Designing a nanobody against the protein O28486

How does a binder grip a surface where exposed backbone and a few greasy side chains lie among acids and bases? That is the problem at this site on the protein with UniProt accession O28486, where a charge that attracts one residue may repel its neighbour.

The target sequence is: MIGIIGGTHILEIKVLKDVEETRIETPYGTAEIDVGRVDGIDVAIIQRHGKRKDKPPHRINHAANFYALKSLGVKYVIGMGSVGALREEYSLPSLIIPHDYIDFFSGVTIYNDSLVHVTPGFDEYLREVLVEVARKISSFPVIDKGVYFQTRGPRLETKAEIAMIKSFADCVGMTAGSEATIARELGLSYAIVCTMDNYAHGIKNQSIDYREIVEKAKENARECLKIVEEAVKKVWEEKIQRT

The starting binder is a 123-residue nanobody: EVQLLESGGGLVQPGGSLRLSCAASGFTFSDYAMSWVRQAPGKGPEWVSGISGSGGDTYYADSVKGRFTISRDNSKNTLYLQMNSLRAEDTAVYYCARGPYDWKYSGSTFDYRGQGTLVTVSS

Co-folded model of the target and the binder:
């Protein structure tokens, strides 16, 4: 079984079949997981913001979510996310597959009562799978590495914050650093593919209509989902079916 | 061996049209997304357009949207770029590339591209 975790548009995937909703009790709280299939491959899916979109970034229970995936026998978790571009030369639409992250402020951990230190990071095997797939099938530009800067949320970043961080990072989001950290603490493999849907605050002038922004976000999410679906097949063939 | 061969470039007046072709061989053409990239004299490469392996999804840079149309014929292993309402700013060497463009590798592809075809827009 392969794990998938995504944001607002993950539940708009029409390729999922035989979806069964479940709730899993964990030592860290309750997680909501959809179990289904992608081309006959068993997948466990989390909408990180909740099915009713009631969990803003700072209220996401990452420990419960990843522990629940682990309890289902998941070892590989593929993330989908949305990010703001920190570089004005990036055209939109595009994808970024970050290779590292900066997160000074989230403070997420499962080790609240013990002295344990893990070496953080995105999983290199999953990242290579995502890069290989994206380089074959993405219809729009791909940035195959970059630094993801995680802000706490739920507010967007100020112009001053973006001016400070753009020298050190390529994209900004509110979730992937937390997910990578918790996955590593639980011994799960995690990597993420992100859509760059907008420029971060102050990078470029905003000129497009709100309805156009919403429709572009849906289209960009569909491209990202094609990448994730193909990555699921590749991970299953290489790490699950052959063992 | 992967080969990509662009053709159809030439001299054209402003407001004119050209159709570029790219003949592909050495790989399963329909399995790959394809891109057009251009490089104007003295400038870095610029992504122009991309198309999915099936041809069902197409994307364009803002500078060419509404004027250029990417297409493919998977039975002929050929990628196309229809260029209409050409402007002087469209003068460049046009390359077809296998897979999407990547700014981190600007100036060299981590996948294959052709030798290019020159488009000159001038009165």
């Amino acid at each position: 079984m392969i794990g998938i975790i995504g944001g607002t548009h993950i539940l708009e995937i029409k390729v999922l079949k035989d979806v069964e909703e479940t709730r899993i009790e964990t030592p860290y709280g309750t997680a909501e997981i959809d179990v289904g299939r992608v081309d006959g491959i068993d997948v466990a899916i989390i909408q990180r913001h909740g099915k009713r979109k009631d969990k803003p970034p700072h209220r996401i229970n990452h420990a419960a979510n990843f522990y629940a995936l682990k309890s289902l026998g998941v070892k590989y978790v593929i993330g989908m996310g949305s990010v703001g571009a920190l570089r004005e030369e990036y055209s939109l639409p595009s994808l970024i597959i970050p290779h590292d992250y900066i997160d000074f402020f989230s403070g997420v951990t499962i080790y609240n009562d013990s002295l344990v230190h893990v070496t953080p990071g995105f999983d290199e095997y999953l990242r290579e799978v995502l890069v290989e797939v994206a380089r074959k099938i993405s219809s729009f530009p791909v940035i195959d590495k970059g630094v993801y800067f995680q802000t706490r949320g739920p507010r967007l970043e100020t112009k001053a914050e973006i001016a400070m961080i753009k020298s050190f990072a390529d994209c900004v989001g509110m979730t992937a650093g937390s997910e990578a950290t918790i996955a590593r603490e639980l011994g799960l493999s995690y990597a993420i593919v992100c859509t760059m849907d907008n420029y971060a605050h102050g990078i470029k002038n905003q000129s497009i209509d709100y309805r156009e922004i919403v429709e572009k976000a849906k289209e960009n999410a569909r491209e990202c989902l094609k990448i994730v679906e193909e990555a699921v097949k590749k991970v299953w063939e290489e790490k699950i079916q052959r063992t | 061996e992967v080969q990509l061969l662009e053709s159809g470039g030439g001299l054209v007046q402003p407001g004119g049209s050209l159709r570029l072709s790219c003949a592909a061989s050495g790989f399963t053409f329909s399995d790959y997304a394809m891109s057009w990239v251009r490089q104007a004299p003295g400038k870095g490469p610029e992504w122009v357009s991309g198309i999915s392996g099936s041809g069902g999804d197409t994307y364009y840079a803002d500078s060419v949207k509404g004027r250029f149309t990417i297409s493919r014929d998977n039975s002929k292993n050929t990628l196309y770029l229809q260029m209409n309402s050409l402007r002087a700013e469209d003068t460049a060497v046009y390359y077809c590339a296998r897979g999407p463009y990547d700014w981190k590798y600007s100036g060299s592809t981590f996948d294959y591209r052709g030798q290019g075809t020159l488009v000159t827009v001038s009165s």

Residues are numbered sequentially along each chain, not by an antibody scheme. Every structure and outcome here is a computer prediction, with nothing measured. Each trial alters the working design, meaning the best one so far.

1. Would swapping the starting nanobody for a W103F, K104R, S108E variant improve binding? No, it is probably a predicted setback. In the binder's CDR3 loop, W103 lies against target Y90, S91, P141 and I143, while K104 and S108 have no lasting partners. The variant cannot be placed reliably on the target. A smaller ring may cover that patch less well, but the three substitutions cannot be separated, and none is kept.

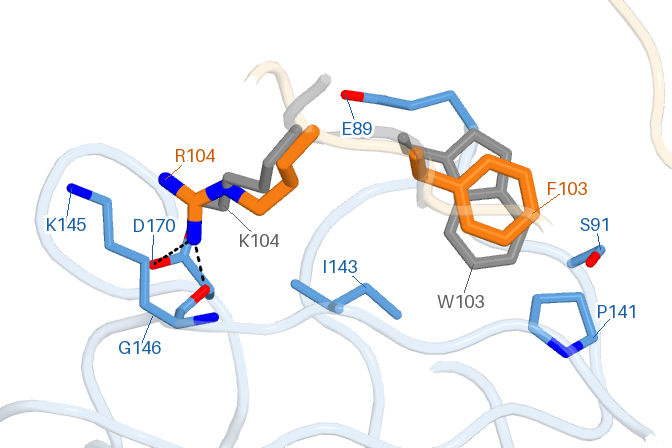
W103F and K104R, with old side chains gray, new ones orange, and target residues including S91, P141 and I143 blue. Each close-up shows one of several predicted models, with close polar atoms joined by dashes; the text follows the consensus of the predictions, so the two can differ.

2. What do Y32Q, A33S, S52T and Y59E do to the strength of the complex? They are predicted to weaken it greatly. In CDR1, Y32 rests on target K136 and A33 pairs with that residue's backbone. In CDR2, S52 hydrogen-bonds to target S139, and Y59 covers target S139 and F140. No dependable pose remains, perhaps because two aromatic packing surfaces give way to flexible polar side chains.

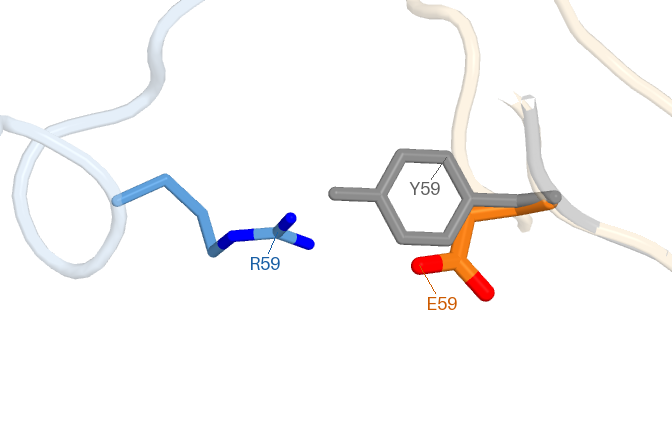
Y59E with target R59, the old binder overlaid on the new pose.

3. How do W103Y, K104T, Y105W and S106P affect complex formation? It is predicted to be favoured, and this variant becomes the working design. Y103 preserves the packing on target Y90, P141 and I143, adding hydrogen bonds to S91 and a backbone pairing with V142. Where the binder's lysine had no steady partner, T104 hydrogen-bonds to the side chain and backbone of target D144. W105 only grazes the target and P106 has no stable contact, so the new hydrogen bonds are a plausible, though unisolated, source of the gain.

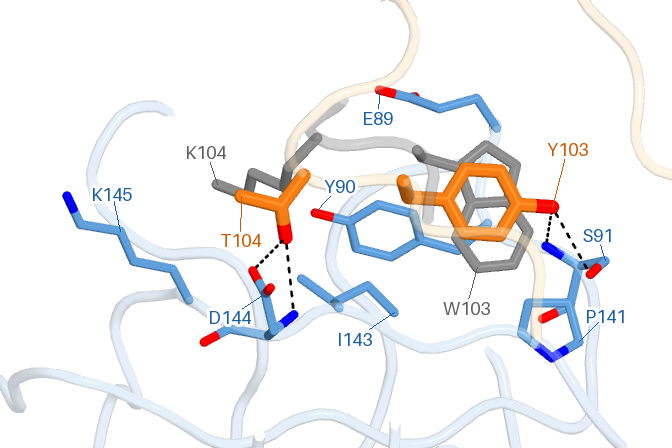
W103Y and K104T with target Y90, S91, P141, I143 and D144.

4. Do Y103F and P106S reduce binding? Yes, predicted binding falls sharply. Phenylalanine is tyrosine without the hydroxyl: it still sits against target Y90, P141 and I143, but the hydrogen bonds to S91 and the V142 backbone disappear. Binder T104 also lets go of target D144. Position 106 has no steady contact either way, though losing its rigid proline could loosen the loop.

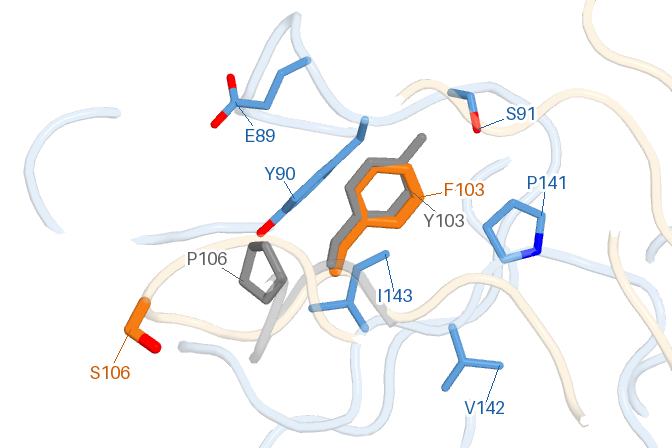
Y103F and P106S with target Y90, S91, P141, V142 and I143.

5. How does the P100S variant compare with the working design in affinity? It is predicted to fall far short. P100, in CDR3, nestles against target R135, S138 and V142, and with serine there the binder finds no convincing placement. Proline both restricts the backbone and offers a compact nonpolar ring, and either property may be what is missed.

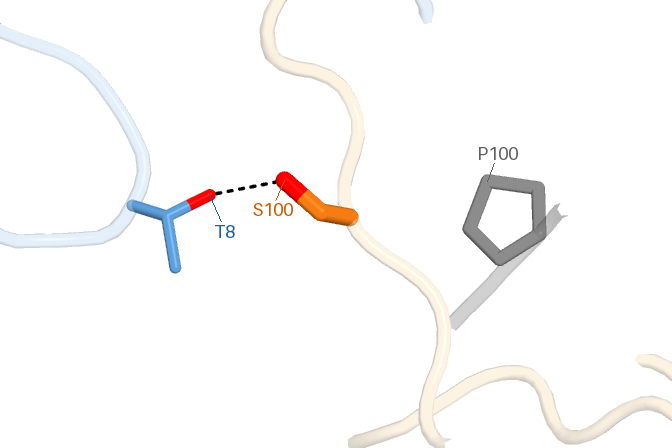
P100S with target T8, the old binder overlaid on the new pose.

6. Is binding better after Y103W and W105Y, or not? It is predicted to be worse. W103 spreads onto target E89 but gives up the hydrogen bonds to S91, while binder Y105 gains one to target K145. Farther off, binder D57 loses its salt bridge with target K226, and binder Y59 gains a hydrogen bond to target E223. These mixed changes point to no single cause.

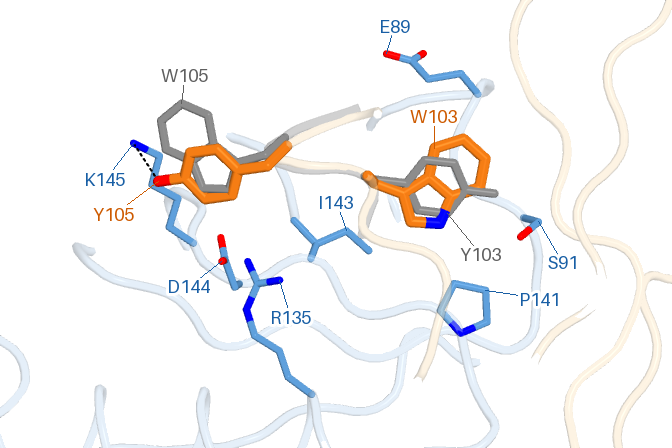
Y103W and W105Y with target E89, S91, D144 and K145.

7. Would swapping the working design for a Y32W, Y103W variant improve it? No, it is a lateral change in predicted binding, and is not kept. W32 leans on target K136 as the tyrosine does. W103 again forgoes the hydrogen bonds to target S91, but reaches E89 and bonds to S94, which may compensate.

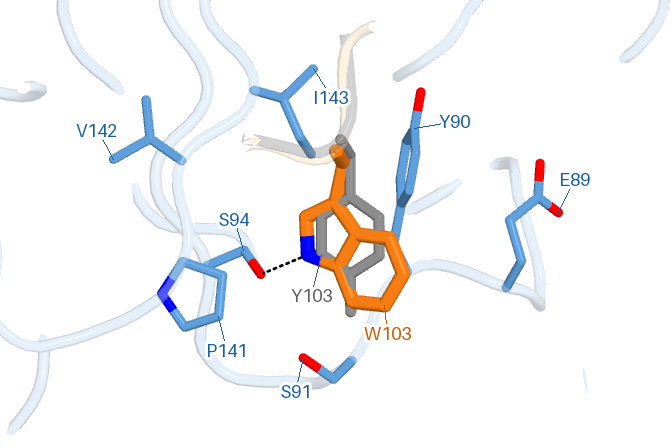
Y103W with target E89, Y90, S91, S94 and I143.

8. What does D102T do to the strength of the complex? It is predicted to strengthen it, and is carried forward. In CDR3, D102 forms a salt bridge with target R135 but also sits near the negative target D144. Neutral threonine gives up the bridge and packs against D144. Next door, binder Y103 gains hydrogen bonds to the backbones of target E89 and D144, although binder T104 loses part of its hold. Relieving the repulsion seems to be worth more than the salt bridge.

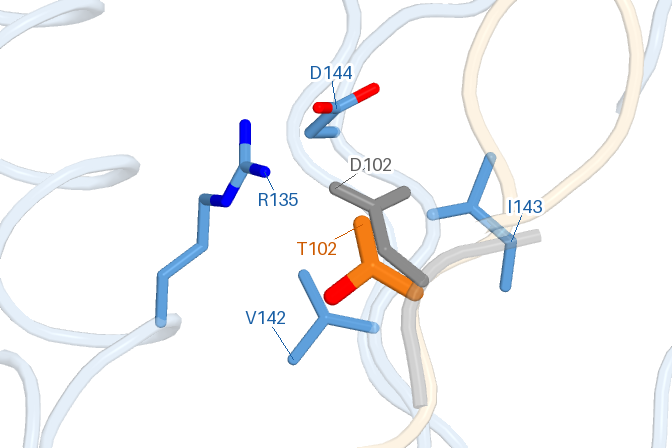
D102T with target R135, V142, I143 and D144.

9. What should we expect of Y103F, P106S and S108E? Complex formation is predicted to be disfavoured. F103 retains the backbone pairing with target V142 and D144 but loses the hydrogen bonds to E89 and S91, and binder T104 loses its bond to target D144. Positions 106 and 108 have no lasting contact before or after. The missing hydroxyl is again a suspect, but again the proline leaves with it.

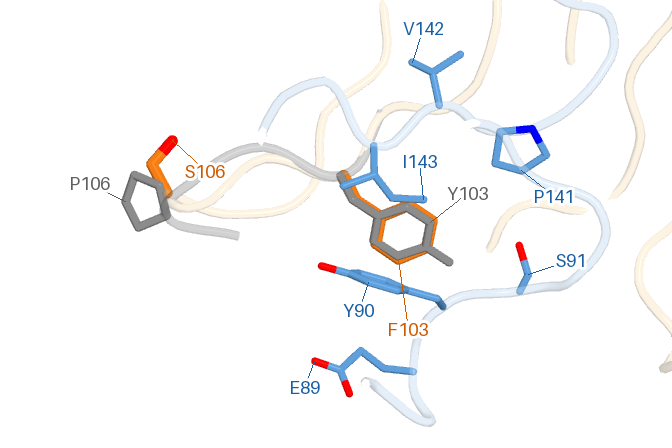
Y103F and P106S with target E89, Y90, S91, P141 and I143.

10. Do D31Q, Y32W and Y59F reduce binding? No, predicted binding holds about level, and the working design stays. Binder position 31 still only brushes the target, and W32 maintains the contact with target K136. F59 covers target P93, S139 and F140 as before and extends to E219 and E223, suggesting that the ring matters more than the hydroxyl here. Elsewhere, binder D62 gains a salt bridge to target K216, while binder T104 loses its hydrogen bond to target D144.

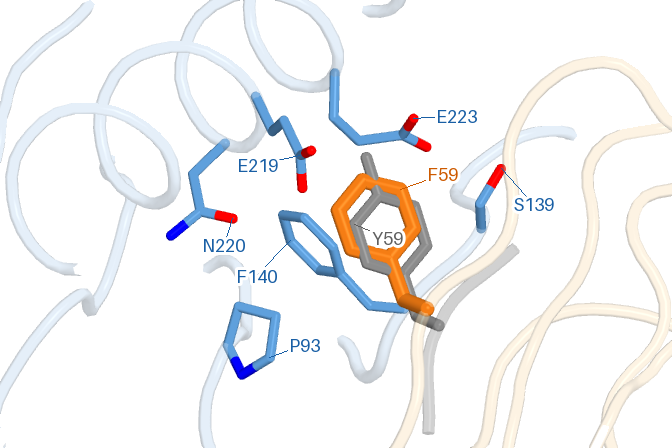
Y59F with target P93, S139, F140, E219 and E223.

11. How does a D57T, G99Q, Y103V variant compare in affinity? It is predicted to fall well below the working design, with no trustworthy pose. D57T removes the charge that pairs with target K226, G99Q adds bulk beside target R135 and K136, and Y103V removes the ring lying on target Y90, P141 and I143. Any of these could be responsible.

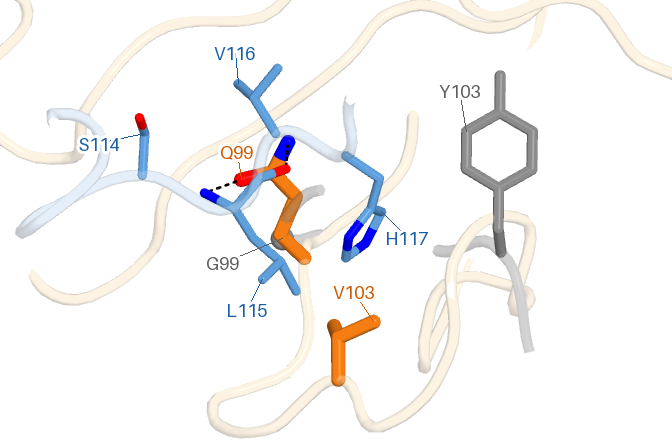
Y103V and G99Q with target S114 through H117, the old binder overlaid on the new pose.

12. Is binding better after Y32W, Y103W and W105Y, or not? It is predicted to be better, and all three join the working design. W32 stays on target K136, and Y105 just skims target R87. W103 lacks tyrosine's hydrogen bonds to target E89 and S91, yet still packs against E89, Y90 and I143 and pairs with the V142 and D144 backbones. Binder T104 regains packing on target D144. The contacts do not clearly explain the gain. These substitutions bring no benefit as pairs in trials 6 and 7, so their combination, or the presence of binder T102, may matter.

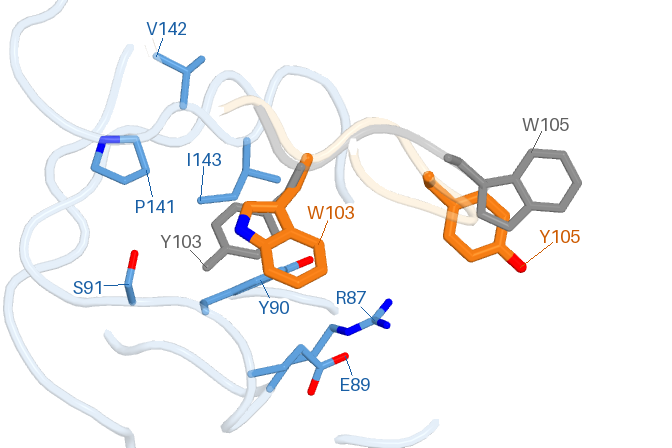
Y103W and W105Y with target R87, E89, Y90, V142 and I143.

13. Would a W32Q, P100Y, W103Y variant improve on the working design? No, it is a large predicted setback, without a reliable pose. The substitutions alter the side chains facing target K136, the R135 and S138 region, and the Y90 patch. Tyrosine at binder position 103 works in earlier designs, so suspicion falls more on the other two.

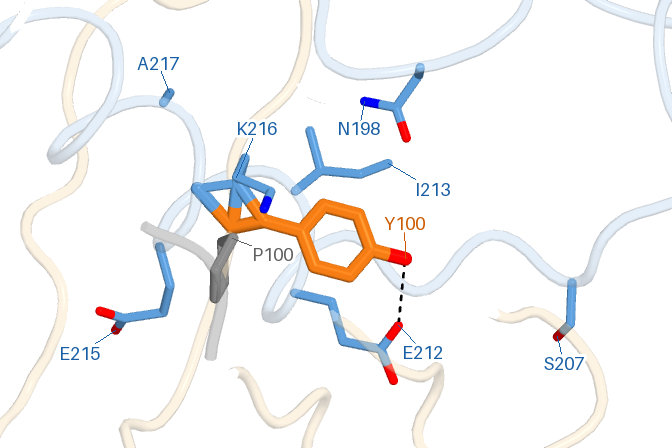
P100Y with target residues including E212, I213 and K216, the old binder overlaid on the new pose.

14. What does P100Y alone do to the strength of the complex? It is predicted to weaken it severely. Once the proline against target R135, S138 and V142 is replaced, the binder again has no settled position. Since small serine and large tyrosine both fail, proline's shape and backbone constraint are a likelier explanation than size alone.

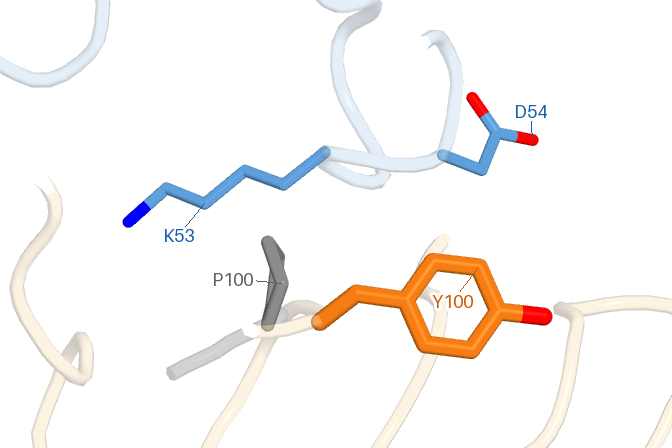
P100Y with target K53 and D54, the old binder overlaid on the new pose.

The best design comes from trial 12 and is predicted to bind far better than the start. With positions 103 and 105 back at their original residues, its net substitutions are Y32W, D102T, K104T and S106P.

Its sequence is: EVQLLESGGGLVQPGGSLRLSCAASGFTFSDWAMSWVRQAPGKGPEWVSGISGSGGDTYYADSVKGRFTISRDNSKNTLYLQMNSLRAEDTAVYYCARGPYTWTYPGSTFDYRGQGTLVTVSS

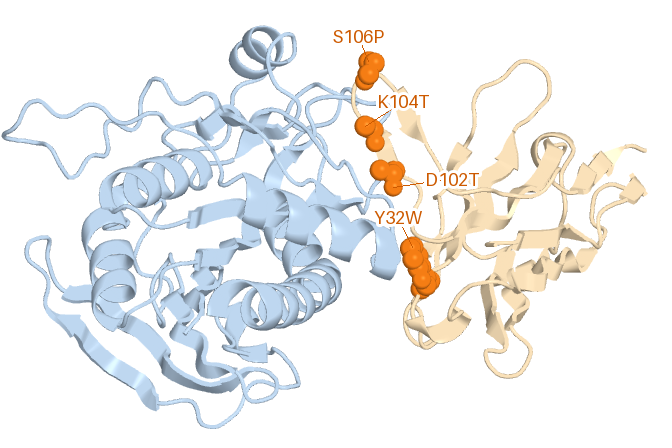
The final complex, with the target pale blue, the binder pale orange, and side chains that differ from the start as orange spheres.

What does this target want? The predictions favour a CDR3 that pairs backbone to backbone with target V142 and D144, through binder Y101 and W103. They favour proline at binder position 100, and small, neutral threonines at 102 and 104 beside target D144. Binder position 103 suits tyrosine or tryptophan, depending on the surrounding sequence. Proline at 106 may help shape the loop, though it is never tested alone.

Around that core, the favoured designs lay aromatic rings on the target: binder position 32 on target K136, W47 on target F140 and P141, and position 59 on target P93, S139 and F140. They also retain the backbone bond from binder A33 to target K136 and the salt bridge from binder D57 to target K226. The clearest things to avoid are replacing binder P100 and leaving an aspartate at 102. Phenylalanine or valine at 103, glutamine at 32 and glutamate at 59 also look unfavourable, though each appears only alongside other substitutions.